# Shaping a minibinder against an archaeal ArsR regulator

A phenylalanine presents its greasy ring from a helix of the target, amid a surface rich in charged side chains. The target is an ArsR family transcriptional regulator from Candidatus Lokiarchaeota, and the binder is a helical protein of 79 residues. Every structure and binding verdict here comes from computation rather than experiment.

Target sequence: MHRTNMKLENLRLDLLKALSDETRLKLLEFLRHGNEICVCDIEKVFDKTQSTLSRHLKTLTQAGILESRRDGNKKLFKVKDTQIFKLLAVVDNLIKRNERFKKIVELQQKI

Starting binder: EEELERLARKNKGFRGIYALLRRARRAGGEEGEAARYQYRVAIKMQAEKLREKRARGEITPEEEEALKVLLRAAREARQ

Predicted complex (target, then binder):
Amino acid sequence: MHRTNMKLENLRLDLLKALSDETRLKLLEFLRHGNEICVCDIEKVFDKTQSTLSRHLKTLTQAGILESRRDGNKKLFKVKDTQIFKLLAVVDNLIKRNERFKKIVELQQKI
Amino acid sequence: EEELERLARKNKGFRGIYALLRRARRAGGEEGEAARYQYRVAIKMQAEKLREKRARGEITPEEEEALKVLLRAAREARQ
Repeated sequence: MHRTNMKLENLRLDLLKALSDETRLKLLEFLRHGNEICVCDIEKVFDKTQSTLSRHLKTLTQAGILESRRDGNKKLFKVKDTQIFKLLAVVDNLIKRNERFKKIVELQQKI
Repeated sequence: EEELERLARKNKGFRGIYALLRRARRAGGEEGEAARYQYRVAIKMQAEKLREKRARGEITPEEEEALKVLLRAAREARQ
């Protein structure tokens, strides 16, 4: 990565790395509809410590997927750009189009 | 709803889900829609967690009953 210019290739890698985690994908899905929420409320739903969740939220924010703002003592998070969900939909479609996995995907969608 | 409330009273881990249900019922507009969505996602995550525990043979009778409650709640939330 250049000190004065960031390469798109490195930014792409950082974005993909931020998405490559089960907890971070679940956090993103949880935040999909754009309401701001603090880590304390997220902790009530996720079976992870507040410190672990804060680290994940920071990773997503640094990758440009989430944005945050401070409200008093609380830090509130929301999805910055909903295009991230179009990306995930393309990923899902690639998996669904692969005959190798098609039956497995259909069984899981029945839940 | 009554079943989920009882779970939340007995198990701290379900209090977040119950709080989302209450918010979804009180709020209208975009805030209400977001709360309903978050409630559905939270139920799905907890049900998945308990199903994995059951597959490992680690589920308790209390957790088995909680799973039944979560699956009923998930069906109701799709309406």

The ring belongs to the target's Phe30, and the binder's Leu20, Gln38 and Val41 pack against it. Nearby, binder Tyr37 meets target Glu29, binder Met45 lies on target Lys26 and Phe46, and binder Lys49 pairs with target Asp47. Each variant is built on the baseline, the best design so far, and compared with it.

## 1. K12R

In terms of predicted binding, K12R is neither a gain nor a loss. The binder's Lys12, on helix 2, has no steady partner, whereas arginine forms a salt bridge with target Glu43. Exposed charge pairs compete with water, which may explain the lack of benefit. The baseline stays unchanged.

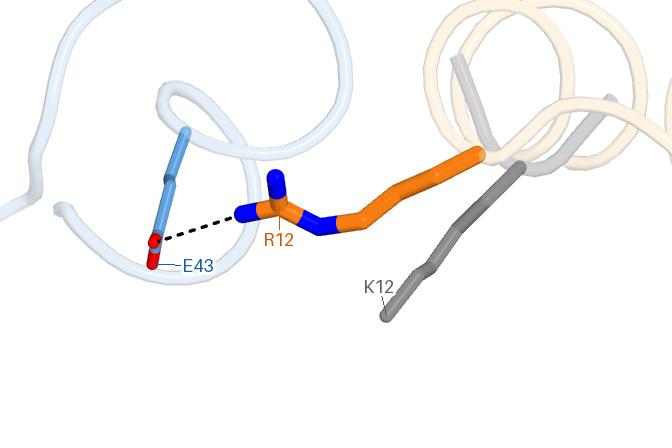
K12R beside target Glu43, with the old side chain gray, the new one orange and target residues blue. Throughout, dashed lines are the polar contacts of just the one model drawn; the text follows the consensus of the predictions, so the two can differ.

## 2. E31K+Y37F

Against the target, the E31K+Y37F form is predicted to perform worse than the baseline. On binder helix 3, Glu31 only grazes target Asn35, but Tyr37 hydrogen-bonds to target Glu29, including its backbone, and packs against Glu29, Arg32 and His33. The variant has no reliable placement. Losing tyrosine's hydroxyl is a plausible cause, though the charge reversal could contribute.

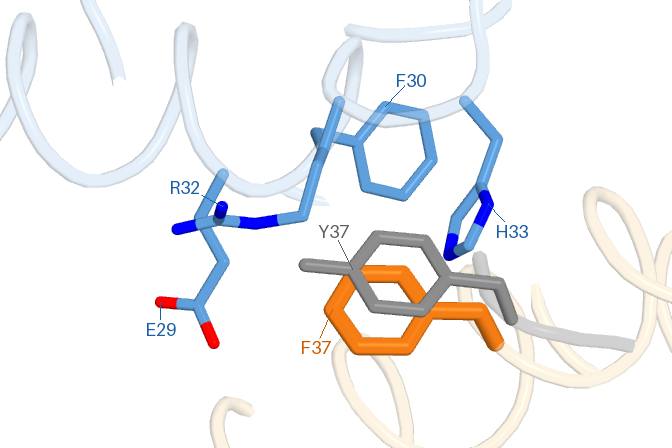
Y37F with target Glu29, Phe30, Arg32 and His33.

## 3. G16L+A35V

With G16L+A35V, predicted binding goes down. The binder's Gly16 brushes target Lys44 and Val45, while its Ala35 has no stable contact. No dependable pose emerges. Leucine may crowd the space that glycine leaves between helix 2 and the target, or valine may suit helix 3 less well than alanine.

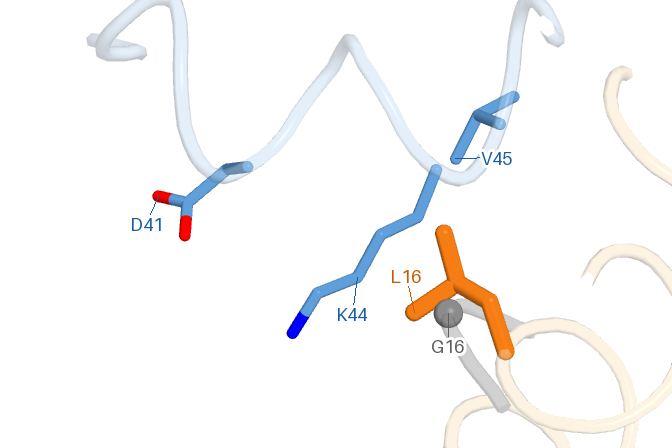
G16L near target Asp41, Lys44 and Val45.

## 4. G13P+G16A+R23L+Q38W

The G13P+G16A+R23L+Q38W variant is predicted to be a severely impaired binder. The binder's Gly13, Gly16 and Arg23 touch the target only lightly, while Gln38 rests on target Phe30. The new complex is too uncertain to read. Proline could distort helix 2 and tryptophan could overfill the space beside the ring, but these effects cannot be separated.

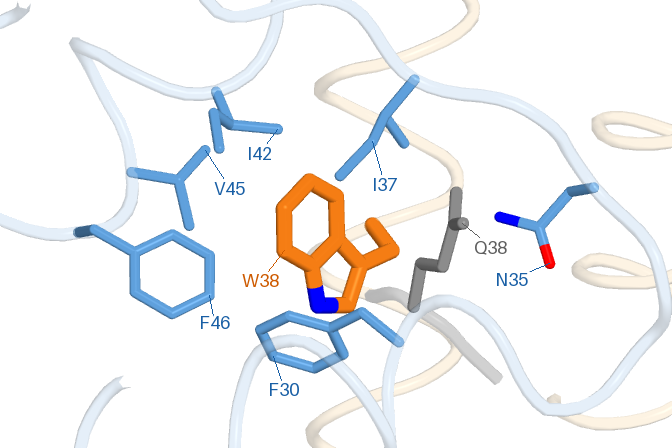
Q38W among target Phe30, Asn35, Ile37, Ile42, Val45 and Phe46.

## 5. A35E+M45R

The A35E+M45R variant is expected to bind far less avidly than the baseline. Binder Ala35 has no regular partner, but Met45 packs on target Lys26 and Phe46. Arginine would put positive charge beside a lysine and an aromatic ring, where methionine offers a neutral, flexible surface. That is the likelier problem, although there is no trustworthy pose and A35E may share the blame.

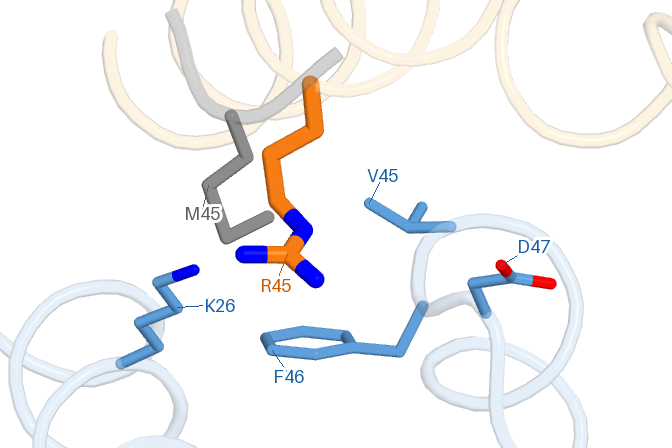
M45R with target Lys26, Val45, Phe46 and Asp47.

## 6. G16D+A34V

For predicted binding, G16D+A34V is a step backward. Binder Gly16 skims target Lys44 and Val45, and binder Ala34 skims target His33 and Asn35. Both replacements add bulk where the proteins already meet, and the variant finds no convincing position. Crowding would fit all the Gly16 variants so far, though each includes other replacements.

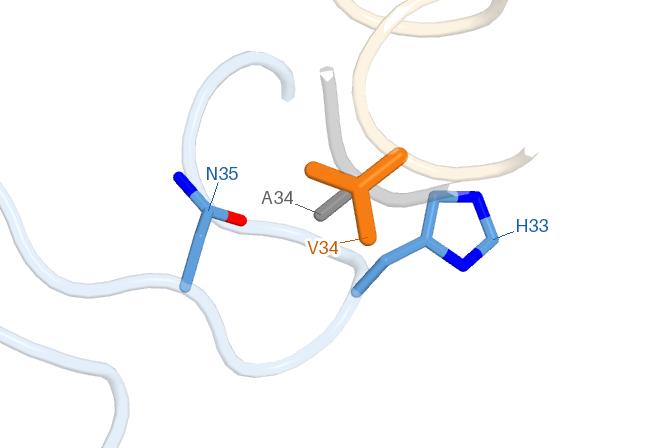
A34V next to target His33 and Asn35.

## 7. A42L

The A42L form is computed to perform worse than the baseline. The binder's Ala42, on helix 3, just reaches target Val45. Leucine looks like a natural partner for valine, yet the model can no longer place the binder with confidence. This replacement stands alone, so the loss is its own; the gap probably fits little more than a methyl group.

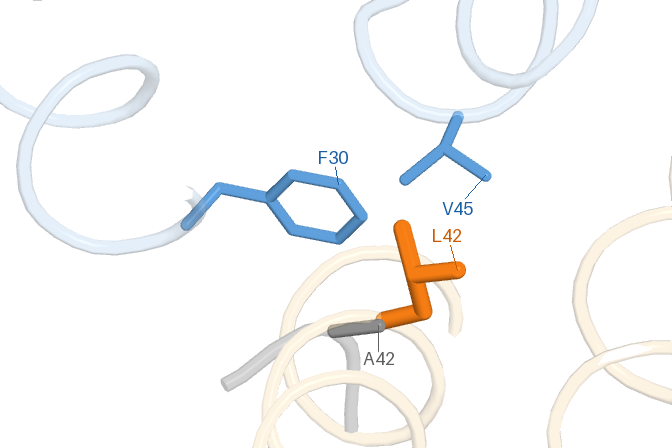
A42L with target Phe30 and Val45.

## 8. Y37Q+M45Q

With Y37Q+M45Q, modelled binding falls. Glutamine can hydrogen-bond, but it lacks the ring that binder Tyr37 lays against target Glu29, Arg32 and His33. It is also more polar than Met45, and presumably a poorer neighbor for target Phe46. Without a secure pose, either change could be responsible.

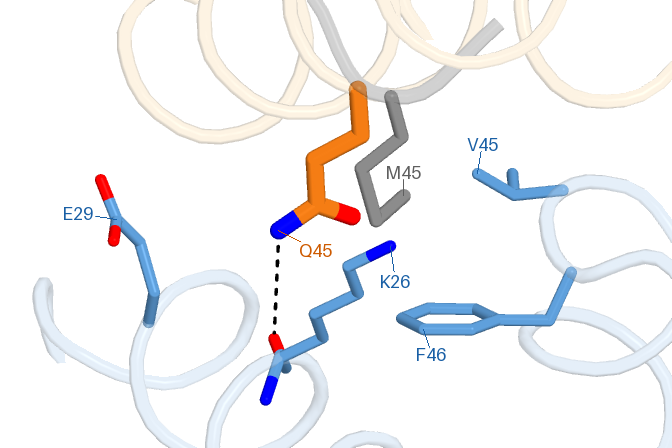
M45Q beside target Lys26, Glu29, Val45 and Phe46.

## 9. L20M+Y37F+Q38F+V41F

For L20M+Y37F+Q38F+V41F, the computed verdict is an impaired binder. Binder Leu20, Gln38 and Val41 all pack on target Phe30, and Val41 also touches Glu29. The variant enlarges positions 38 and 41 and again removes Tyr37's hydroxyl. Its placement is uncertain, so overpacking and lost hydrogen bonding both remain candidates.

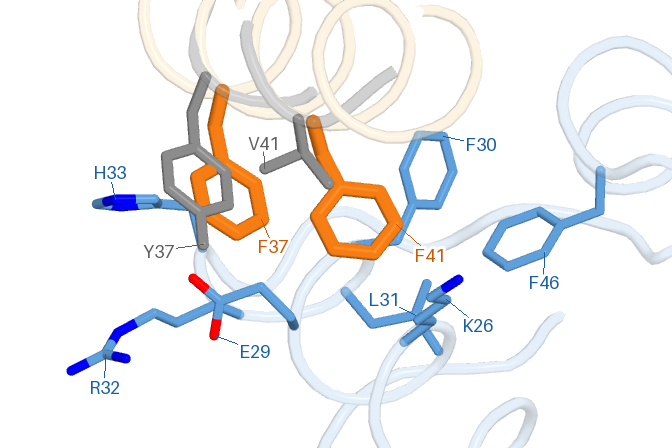
Y37F and V41F laid onto the earlier design's pose, with target residues including Glu29, Phe30, Arg32 and His33.

## 10. R51N

The R51N variant is predicted to bind about as well as the baseline. Binder Arg51 packs on Ile111, the target's last residue, while the shorter asparagine hardly reaches it. This peripheral contact seems to contribute little.

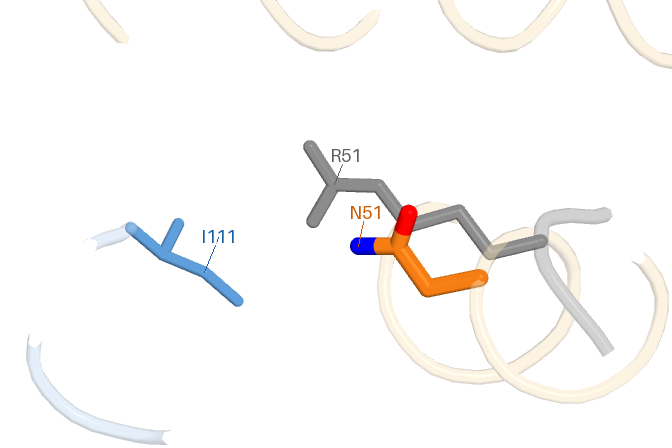
R51N near target Ile111.

## 11. R51E

R51E brings neither gain nor loss in predicted binding. Glutamate reverses the charge and gives up steady contact with target Ile111, further suggesting that binder Arg51 is dispensable. The starting design remains the baseline.

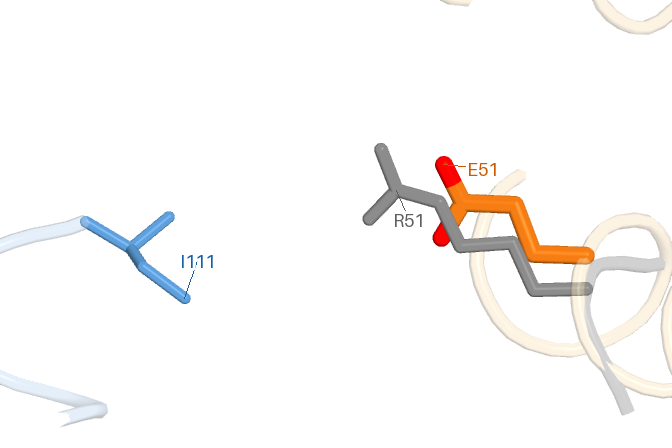
R51E near target Ile111.

## 12. G13I+Y37H

Against the target, the G13I+Y37H form is predicted to outperform the baseline. Binder Gly13 only grazes target Lys44, whereas isoleucine packs on target Val45. Histidine keeps the hydrogen bond to target Glu29's backbone and the packing on Glu29, Arg32 and His33, though the bond to the glutamate side chain drops out. Binder Glu33 also settles against target His33.

The added nonpolar contact is an attractive explanation, with histidine preserving a ring that can hydrogen-bond, but neither replacement is tested alone. Both enter the baseline.

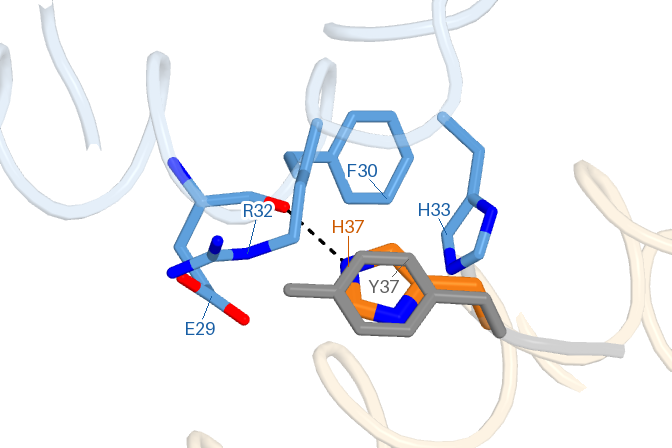
Y37H with target Glu29, Phe30, Arg32 and His33.

## 13. K12R+R51L

With K12R+R51L, predicted binding goes up. Binder Lys12 lightly touches target Glu43 and Lys44, while arginine hydrogen-bonds to the Glu43 backbone. Leucine brushes target Ile111, which Arg51 no longer steadily contacts in this baseline. Binder Glu33 loses its packing on target His33.

K12R makes no clear difference in variant 1, so the gain may depend on neighboring Ile13, on Leu51, or on both. The pair is carried forward.

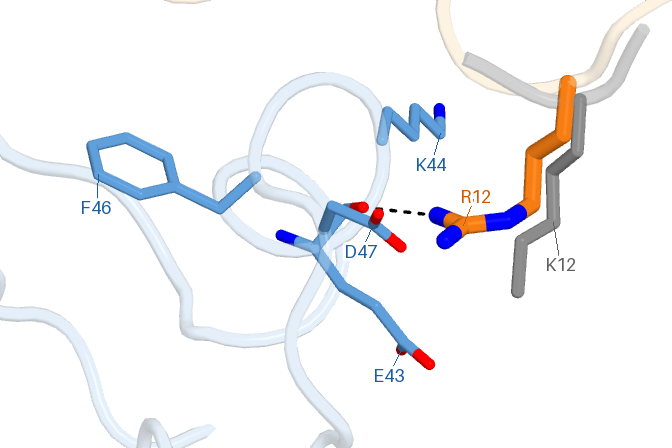
K12R with target Glu43, Lys44, Phe46 and Asp47.

## 14. E2S

The computed verdict on E2S is an improved binder. Position 2 lies in a loop at the binder's amino terminus, and neither residue holds a contact with the target. The interface does not explain this result. Ser2 joins the baseline.

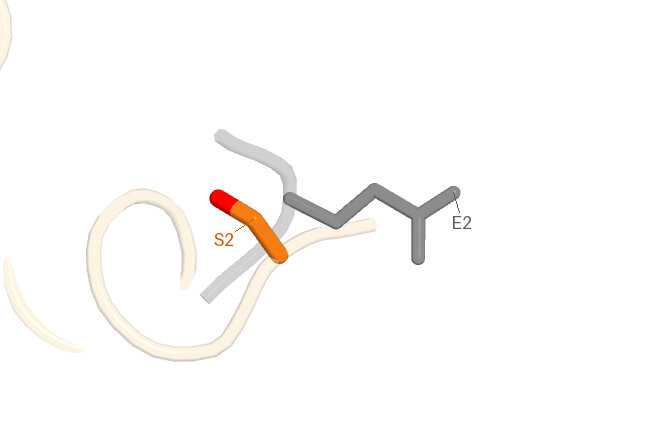
E2S, with no target residue close enough to be drawn.

## 15. E48D+K49S

The E48D+K49S variant is expected to bind about as well as the baseline. Binder Glu48 grazes target Lys26, and binder Lys49 forms a salt bridge with target Asp47. The shorter replacements lose both interactions, suggesting that this charged edge is forgiving. Neither is kept.

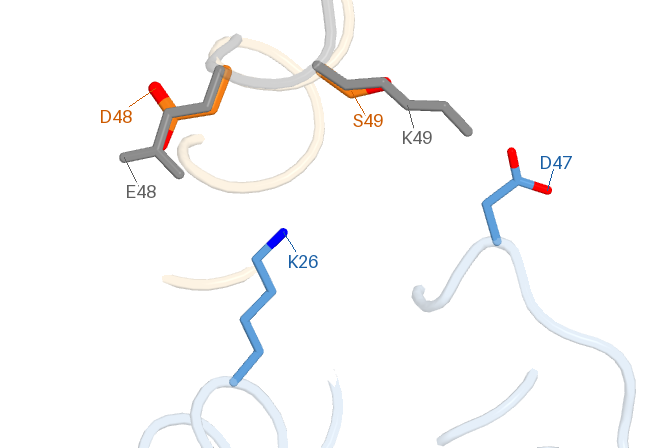
K49S and E48D with target Lys26 and Asp47.

## 16. A27E

In predicted binding, A27E is level with the baseline. Position 27 sits in a binder loop, where neither alanine nor glutamate engages the target. The baseline keeps alanine.

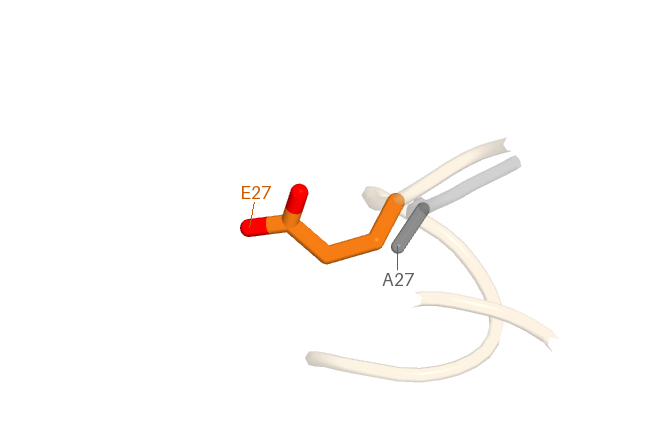
A27E, with no target residue within drawing range.

## 17. A27E+E33K+A66Q+L70A

The A27E+E33K+A66Q+L70A form is modelled to perform better than the baseline. None of these binder positions, in the loop, helix 3 or helix 4, steadily contacts the target before or after. Elsewhere, binder Glu48 gains a salt bridge with target Lys26, perhaps through a small shift in the fold or pose. A27E alone is neutral, so the other replacements probably contribute, though none can be singled out. All four are kept.

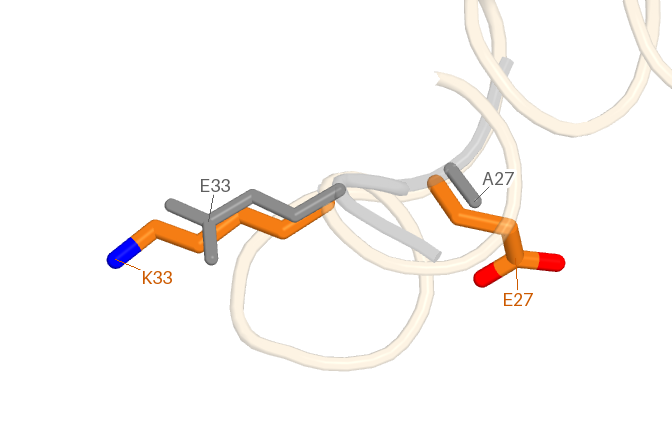
E33K and A27E, with no target residue near enough to be drawn.

## What this target wants

Variant 17 is the best design overall, with a confidently modelled interface and far better predicted binding than the start. It carries E2S+K12R+G13I+A27E+E33K+Y37H+R51L+A66Q+L70A.

Final binder: ESELERLARKNRIFRGIYALLRRARREGGEEGKAARHQYRVAIKMQAEKLLEKRARGEITPEEEEQLKVALRAAREARQ

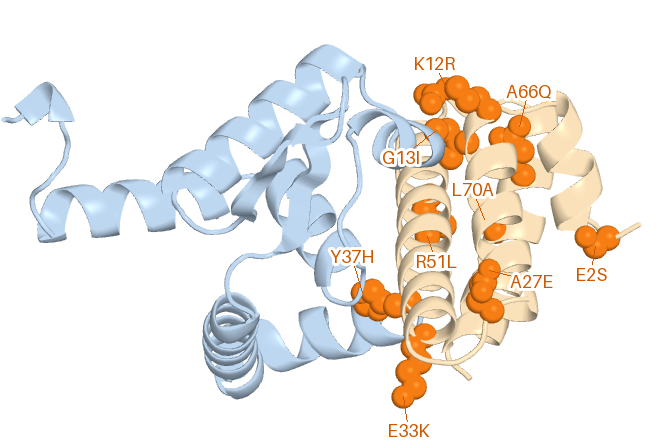
The final complex, with the target pale blue, the binder pale orange and side chains that differ from the start as orange spheres.

The predictions favor a closely fitted center. Binder Leu20, Gln38 and Val41 cover target Phe30, and uncharged Met45 lies on target Lys26 and Phe46. Position 37 appears to need a ring that can hydrogen-bond; in the final model, His37 bonds to both the backbone and side chain of target Glu29. Target Val45 takes nonpolar packing from binder Ile13 and the small Ala42.

Around this center, binder Arg12 reaches target Glu43's backbone and Asp47, Glu48 pairs with target Lys26, Lys49 pairs with target Asp47, and Arg78 bonds to the backbone of target Gln109 and Ile111. Positions 48, 49 and 51 tolerate change, and binder Glu52 remains close to the like-charged target Glu22.

The clearest thing to avoid is leucine's bulk at position 42. With less certainty, since the replacements come in combinations, the predictions also disfavor enlarging Gly16, putting large rings at 38 or 41, proline at 13, phenylalanine or glutamine at 37, and polar or charged side chains at 45.